How can a small protein grip a surface made largely of loops, where acidic side chains that prefer water lie beside nonpolar ones that prefer burial? This site on a DUF4251 domain-containing protein from Bacteroidota presents both, along with a strand whose backbone offers hydrogen bonds. All structures and binding changes described here are computational predictions, not experimental observations.

The target sequence is: MIKSLLQLVVLTLLTYSGVAQNSDDDIEYIKSYYSDFKTGYDFDSEYVAISENYKATFADTIFTLTFDTFDENKEIQKQTISINLKDVLSIEPYGTDVVEIVGNDPYAIPICGKLALITANEFYSINIYYEVDADVEQSEIYFAFNQLIETNKN

The starting design, a 94-residue minibinder, is: MREEFKKLTEEEAEKIVEKFMDKIKEVLKERGYEIIEAELVLQEEKPFAKLYVLASKKGEEPKEARIKIFADEDGDTLVMFKFENRLIIFIDEN

Backbone model:
């Protein structure tokens, strides 16, 4: 009982201090998240895929993500993904949403999944990489996007 | 970059499968599944092999588990086991 009340107060204080409670805080979190992001293992890739040099930008309700990939000749391919957050119906983990690692990881590469930002028109839906943590149901980056999407539904 | 992963010979891939098969069976059994078929596919153009596993659970259609098998030049192995949106990665240093 007292332990539960303390946990509630601490959680309430943390969430009320509440950097993730408004859209500017969520935007800043997403920008910061991708500024240091690199892909790691992606099971659906034909190879252990690397993409890097990520940048997240927001113009009004338009989210844009740019990043570099490398083709089979190791040449840089610049990628741009863009979506209007007002068009997004939901955000969902796509493909792999739980990761477990057994053994020591000498490769020290993060495990990546995809977040699907789903629109009514399938052609405008996008998938973006994110880091999947072991034993965590949902990442903080998922919650930041979901909060932005919900804010734009009104 | 994972430039150090190598092409696997049939013998190398089979040894890795043998090493990890009991773990794969255990994971599936914990979820109520038994293996009914397994197929190892070598990829000449890729630095990994694939193992396709068909698993059954009473009252359900069989489901596929997909496994990617990697080894580096030092003999360290990485096995990616995917089933029902879960990815389990087994790593073993030689």
């Amino acid at each position: 009982m007292i332990k539960s009340l303390l946990q509630l107060v601490v959680l309430t204080l943390l969430t009320y201090s509440g950097v993730a409670q408004n859209s500017d805080d969520d935007i800043e979190y997403i920008k910061s998240y991708y500024s240091d992001f690199k892909t790691g293992y992606d099971f659906d890739s034909e190879y252990v895929a690397i993409s890097e040099n990520y940048k997240a930008t927001f113009a009004d309700t338009i989210f844009t993500l740019t990043f570099d990939t490398f083709d089979e000749n190791k040449e840089i391919q610049k990628q741009t993904i863009s979506i209007n957050l007002k068009d997004v119906l939901s955000i969902e983990p796509y493909g792999t949403d739980v990761v477990e690692i057994v053994g020591n990881d000498p490769y020290a590469i993060p495990i990546c999944g995809k977040l699907a930002l789903i629109t009514a028109n399938e052609f405008y839906s996008i998938n973006i990489y994110y880091e999947v943590d072991a034993d965590v149901e949902q990442s903080e980056i998922y919650f930041a996007f979901n909060q932005l999407i919900e804010t734009n539904k009104n | 970059m994972r430039e150090e992963f190598k092409k696997l010979t049939e013998e190398e891939a089979e040894k890795i499968v043998e090493k990890f098969m009991d773990k794969i069976k255990e994971v599936l059994k914990e979820r109520g599944y038994e293996i009914i078929e397994a197929e190892l596919v070598l990829q000449e153009e890729k630095p990994f092999a694939k193992l396709y596993v068909l698993a059954s659970k009473k009252g359900e259609e069989p489901k596929e588990a997909r496994i990617k098998i990697f080894a580096d030049e030092d003999g360290d192995t990485l096995v990616m086991f995917k089933f029902e949106n879960r990815l389990i990665i087994f790593i073993d240093e030689n």

At the outset, the binder's fifth strand pairs with the backbone of target Val98, Glu100 and Val102. Its third and fourth strands face target Tyr41, Phe43, Asp44 and Tyr107. Each round mutates the best design so far and is judged against it, and only improvements are kept.

Round 1 makes R2M, which is predicted to weaken binding. Arg2, in the binder's N-terminal loop, only grazes target Val48. The variant cannot be placed reliably on the target, and so marginal a contact does not explain the loss.

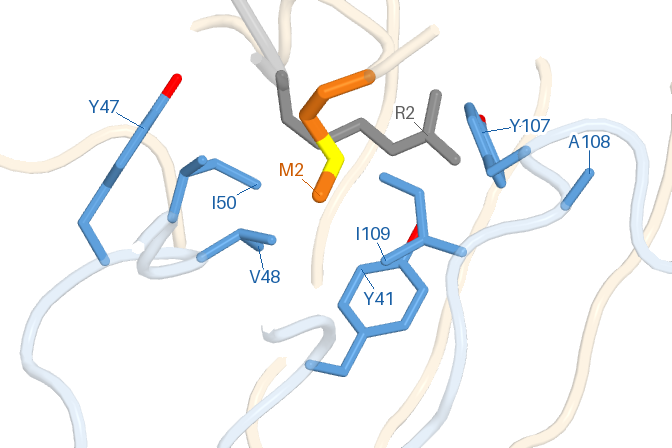
R2M is shown near target Val48 and Tyr107, with the old side chain gray, the new one orange and target residues blue. In every panel, a dashed line is a polar contact in that particular model; the discussion ignores those that don't recur across predictions.

In round 2, K68F sends computed binding sharply down. Lys68, on the binder's third strand, lies against target Phe43 and hydrogen-bonds to the backbone of Phe43 and Ser45. A phenyl ring cannot donate those bonds, which may be why no dependable binding mode emerges.

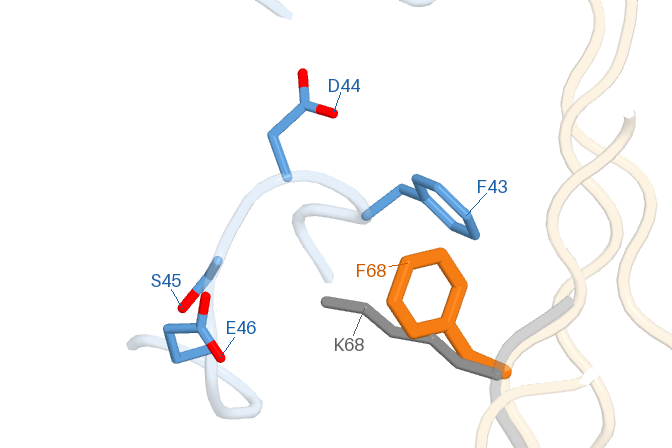
K68F is shown beside target Phe43, Asp44, Ser45 and Glu46.

Round 3 introduces I91K, and predicted affinity falls steeply. Ile91, on the binder's fifth strand, pairs with the backbone of target Val102 and rests against Asn104, Asp105 and Pro106. The variant's placement is uncertain, but a flexible, charged lysine probably supports this pairing less well than a β-branched residue.

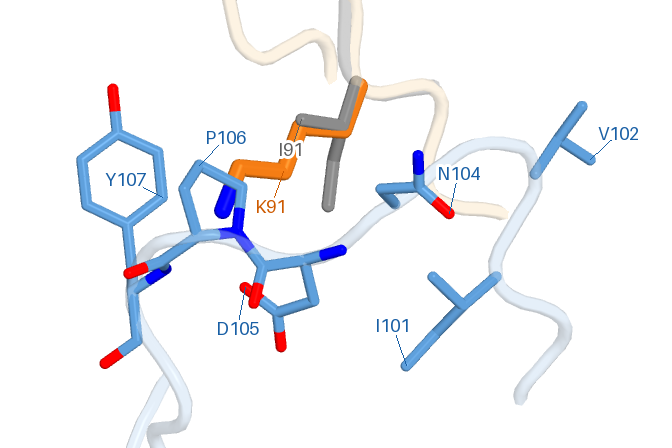
I91K is shown with target Val102 and the loop from Asn104 to Tyr107.

E93M, in round 4, is predicted to be deleterious. Binder Glu93 sits in the C-terminal loop and scarcely reaches target Pro106. With no trustworthy model of the new complex, the cause remains unclear.

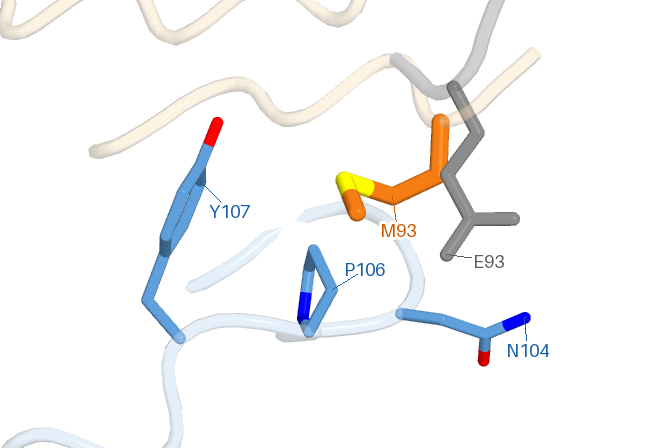
E93M is shown near target Asn104, Pro106 and Tyr107.

Round 5 combines F48L/I88Y, and predicted affinity is much lower. Binder Phe48, on the second strand, leans on target Glu46, while binder Ile88, on the fifth, brushes target Glu100 and Val102. Lost aromatic packing or added bulk beside the paired strands could be responsible, but the variant has no well-defined position and neither mutation is tested alone.

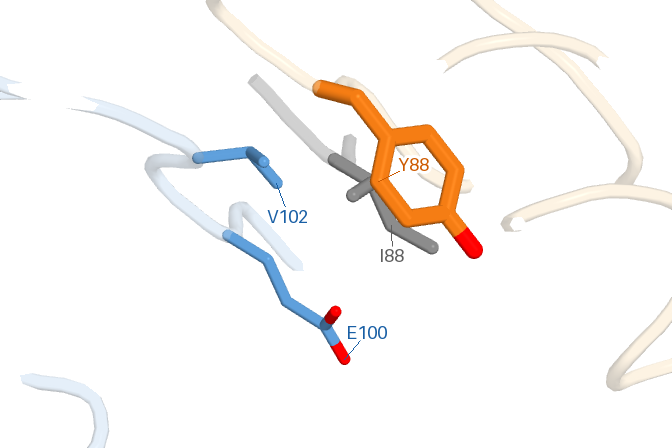
I88Y is shown opposite target Glu100 and Val102.

Round 6 makes I91V, which is predicted to strengthen binding greatly. Valine retains the backbone bond to target Val102 and the packing against Asn104 and Asp105, but gives up Pro106. Elsewhere, binder Lys46 gains a hydrogen bond to the backbone of target Glu46. Unlike lysine, valine stays nonpolar and β-branched, and being one carbon smaller than isoleucine it may fit more easily beside the target loop. I91V is carried forward.

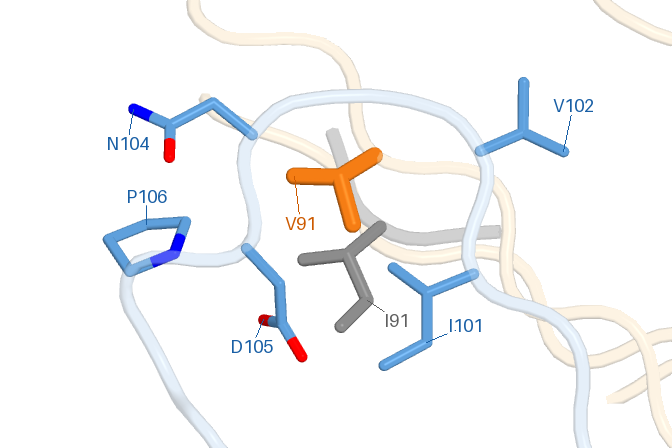
I91V is shown with target Val102, Asn104, Asp105 and Pro106.

With E93F in round 7, computed binding goes far down. Where glutamate hardly met the target, phenylalanine lies against target Asp105, Pro106 and Tyr107, and its backbone hydrogen-bonds to Asn104. However, the binder shifts: its Phe5 leaves target Tyr107 and Ile109 for Val48, and its Lys46 loses the new hydrogen bond. The local gains apparently cost more elsewhere. Since methionine also fares poorly, this position may prefer a polar residue.

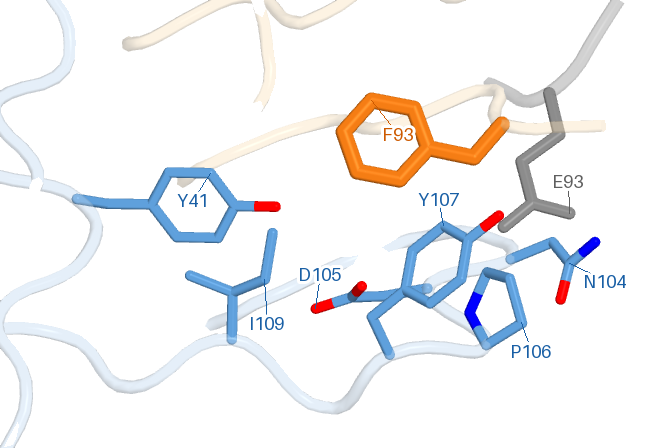
E93F is shown beside the target loop from Asn104 to Tyr107.

Round 8 tests K68E, which is predicted to be strongly deleterious. In the best design so far, binder Lys68 touches target Tyr41 and Phe43 and hydrogen-bonds to both, the latter through its backbone. Glutamate yields no reliable complex. Like phenylalanine, it lacks a side-chain donor, and it also brings negative charge toward an acidic loop.

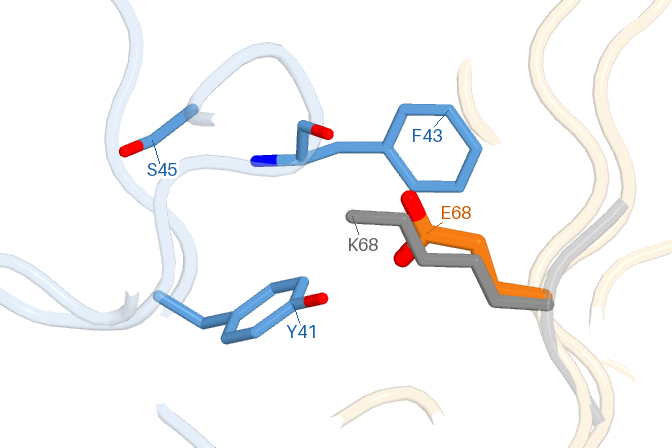
K68E is shown with target Tyr41, Phe43 and Ser45.

In round 9, D76L/R86L lowers predicted affinity markedly. On the binder's fourth strand, Leu76 packs against target Pro106 and Tyr107, where aspartate only skimmed the tyrosine. On the fifth, Leu86 keeps arginine's contact with target Val98 but loses its salt bridge to Glu100. The binder also shifts, taking its Phe5 off target Tyr107 and Ile109. Either the missing charge pair or the displacement could outweigh the added packing.

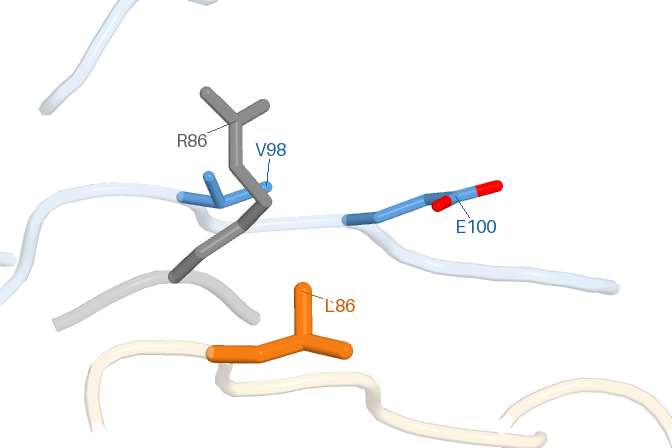
R86L is shown next to target Val98 and Glu100.

Round 10 brings D72R, and computed binding goes down. On the binder's third strand, arginine preserves aspartate's hydrogen bond to target Tyr107 and adds packing against it. Binder Lys68, however, stops packing against target Tyr41, suggesting that the larger, positive side chain unsettles its neighbors.

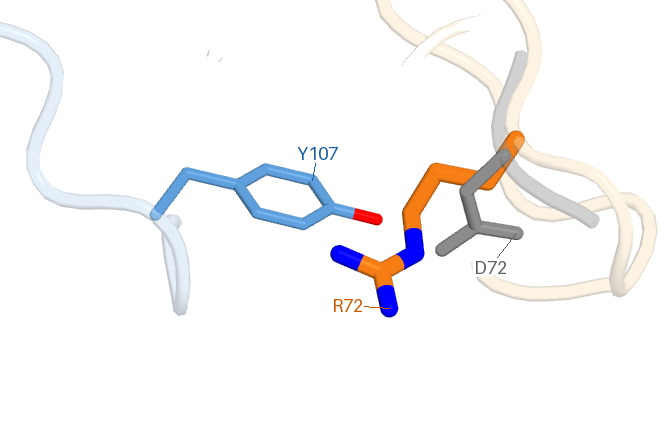
D72R is shown with target Tyr107.

K82M, in round 11, is predicted to weaken binding substantially. Lys82, on the binder's fourth strand, lies against target Phe43 and Thr96, forms a salt bridge with Asp44 and hydrogen-bonds to Thr96. Methionine mimics the hydrocarbon stem but lacks the charged tip, a likely reason the variant finds no convincing placement.

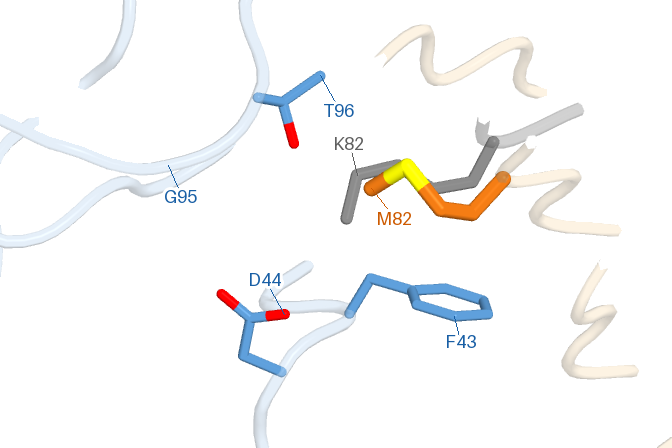
K82M is shown among target Phe43, Asp44, Gly95 and Thr96.

Round 12 pairs K50L/M80F, and predicted affinity falls sharply. Binder Lys50, on the second strand, has no persistent target contact, whereas Met80, on the fourth, nestles against target Tyr41 and Phe43. A rigid ring may fit there less well than flexible methionine, though the new complex is uncertain and K50L could contribute.

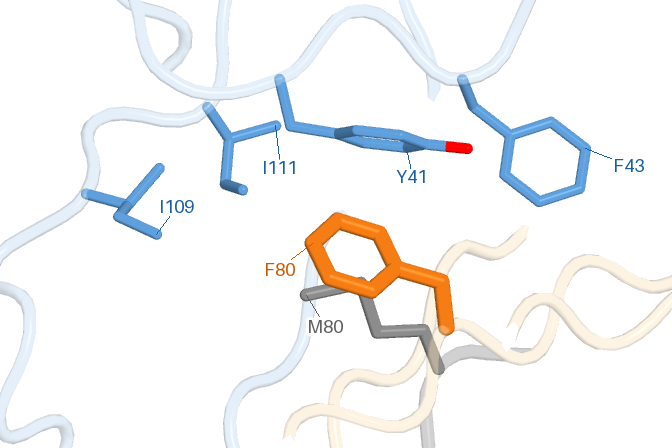
M80F is shown with target Tyr41, Phe43, Ile109 and Ile111.

After L78Y in round 13, predicted affinity is far lower. Leucine on the binder's fourth strand contacts target Tyr107, but tyrosine meets Ile109 instead. Binder Phe5 and Asp72 also lose hold of target Tyr107, so the larger side chain seems to disrupt a whole cluster of contacts.

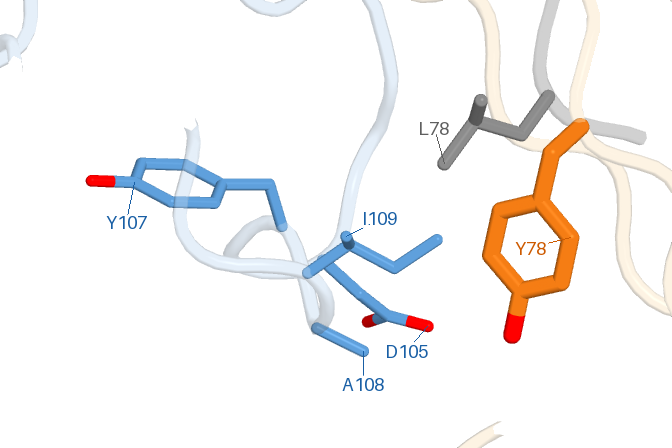
L78Y is shown near target Tyr107 and Ile109.

Round 14 introduces V27K/L42P, and predicted affinity rises. Neither original residue engages the target consistently. Lys27, on the binder's first helix, now forms a salt bridge with target Glu100, against which binder Ile88 also packs. Binder Pro42 stays off the interface and might stiffen its loop. The charge pair is a plausible benefit, but the two effects cannot be separated. Both mutations are kept.

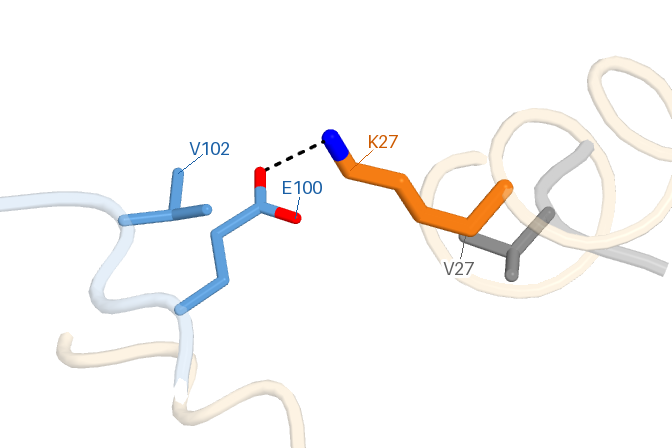
V27K is shown with target Glu100 and Val102.

In round 15, F20K is predicted to be beneficial. Neither side chain at this first-helix position makes lasting contact with the target, so the effect is presumably indirect. Binder Arg31 replaces Lys27 as the partner of target Glu100 and also touches Val102, while binder Phe70 gains contact with target Tyr41. Binder Val91 loses its backbone bond to target Val102 and its packing against Asn104. The contacts do not show why this exchange is favorable. F20K is carried forward.

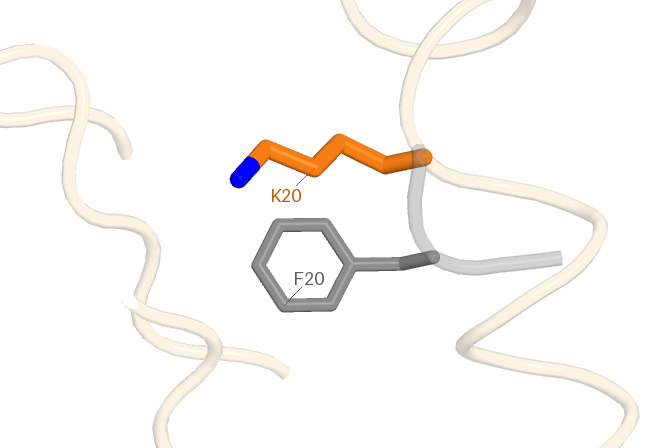
F20K is shown with no target residue close enough to be drawn.

Round 16 tests L78I/V91R, and computed binding goes down steeply. Both original residues now touch target Tyr107. Binder Ile78 maintains that contact, while Arg91 turns to target Pro106, packing against it and hydrogen-bonding to its backbone. The binder moves and, despite some new contacts, loses others, including the hydrogen bond from its Lys82 to target Thr96. The result echoes I91K, although L78I may share responsibility.

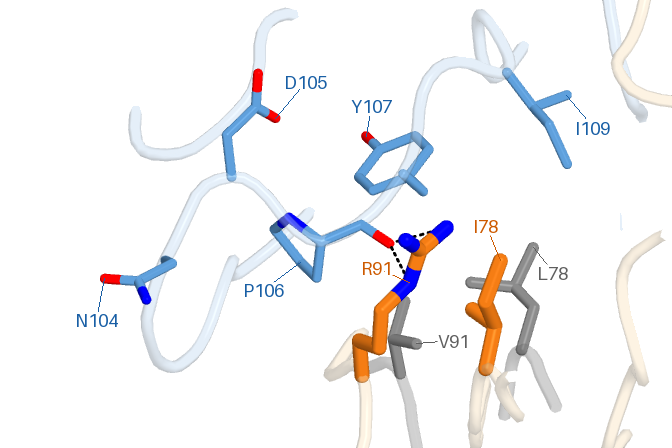
L78I/V91R is shown beside target Pro106, Tyr107 and Ile109.

Round 17 makes K82N/L87V, which is predicted to weaken binding greatly. Binder Asn82 still touches target Phe43 but loses lysine's links to Asp44 and Thr96. On the binder's fifth strand, Val87 preserves the backbone pairing and the contact with target Phe43, yet no longer reaches Thr96 or Ile111. Both replacements appear too short, though their separate costs are unknown.

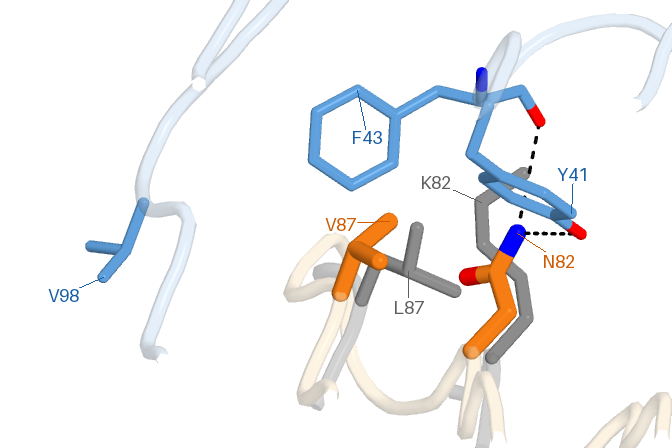
K82N/L87V is shown with target Tyr41, Phe43 and Val98.

The best design overall carries F20K/V27K/L42P/I91V, and its predicted affinity is much higher than that of the starting design, with a confidently modelled interface.

Its sequence is: MREEFKKLTEEEAEKIVEKKMDKIKEKLKERGYEIIEAELVPQEEKPFAKLYVLASKKGEEPKEARIKIFADEDGDTLVMFKFENRLIIFVDEN

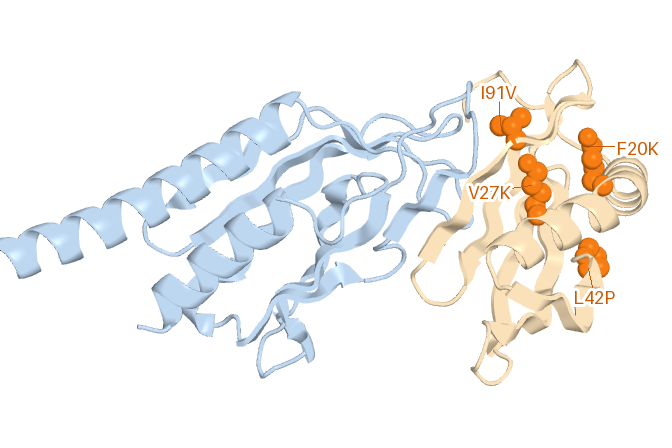
The whole final complex is shown with the target pale blue, the binder pale orange and the side chains changed by F20K/V27K/L42P/I91V as orange spheres.

The predictions favor a binder whose residues 85 to 89 pair with the target backbone between Asp97 and Val102, with binder Leu87 and Ile89 supplying nonpolar packing against target Ile111. Around target Tyr41, Phe43 and Asp44, they favor long, flexible binder side chains: methionine at 80, and Arg66, Lys68 and Lys82, whose stems pack while their charged tips make polar bonds. Target Tyr107 is best served by binder Phe5, Asp72 and Leu78, and target Glu100 by positive partners such as binder Arg31 and Arg86. A small β-branched valine suits binder position 91, and lysine is preferred to phenylalanine at 20.

The changes to avoid, on these predictions, are replacing the binder's lysines at 68 and 82, enlarging the side chains at 72 or 78, and putting a long, charged residue at 91 or a hydrophobic one at 93. Extra packing at the rim is disfavored when it comes with displacement of the established interface.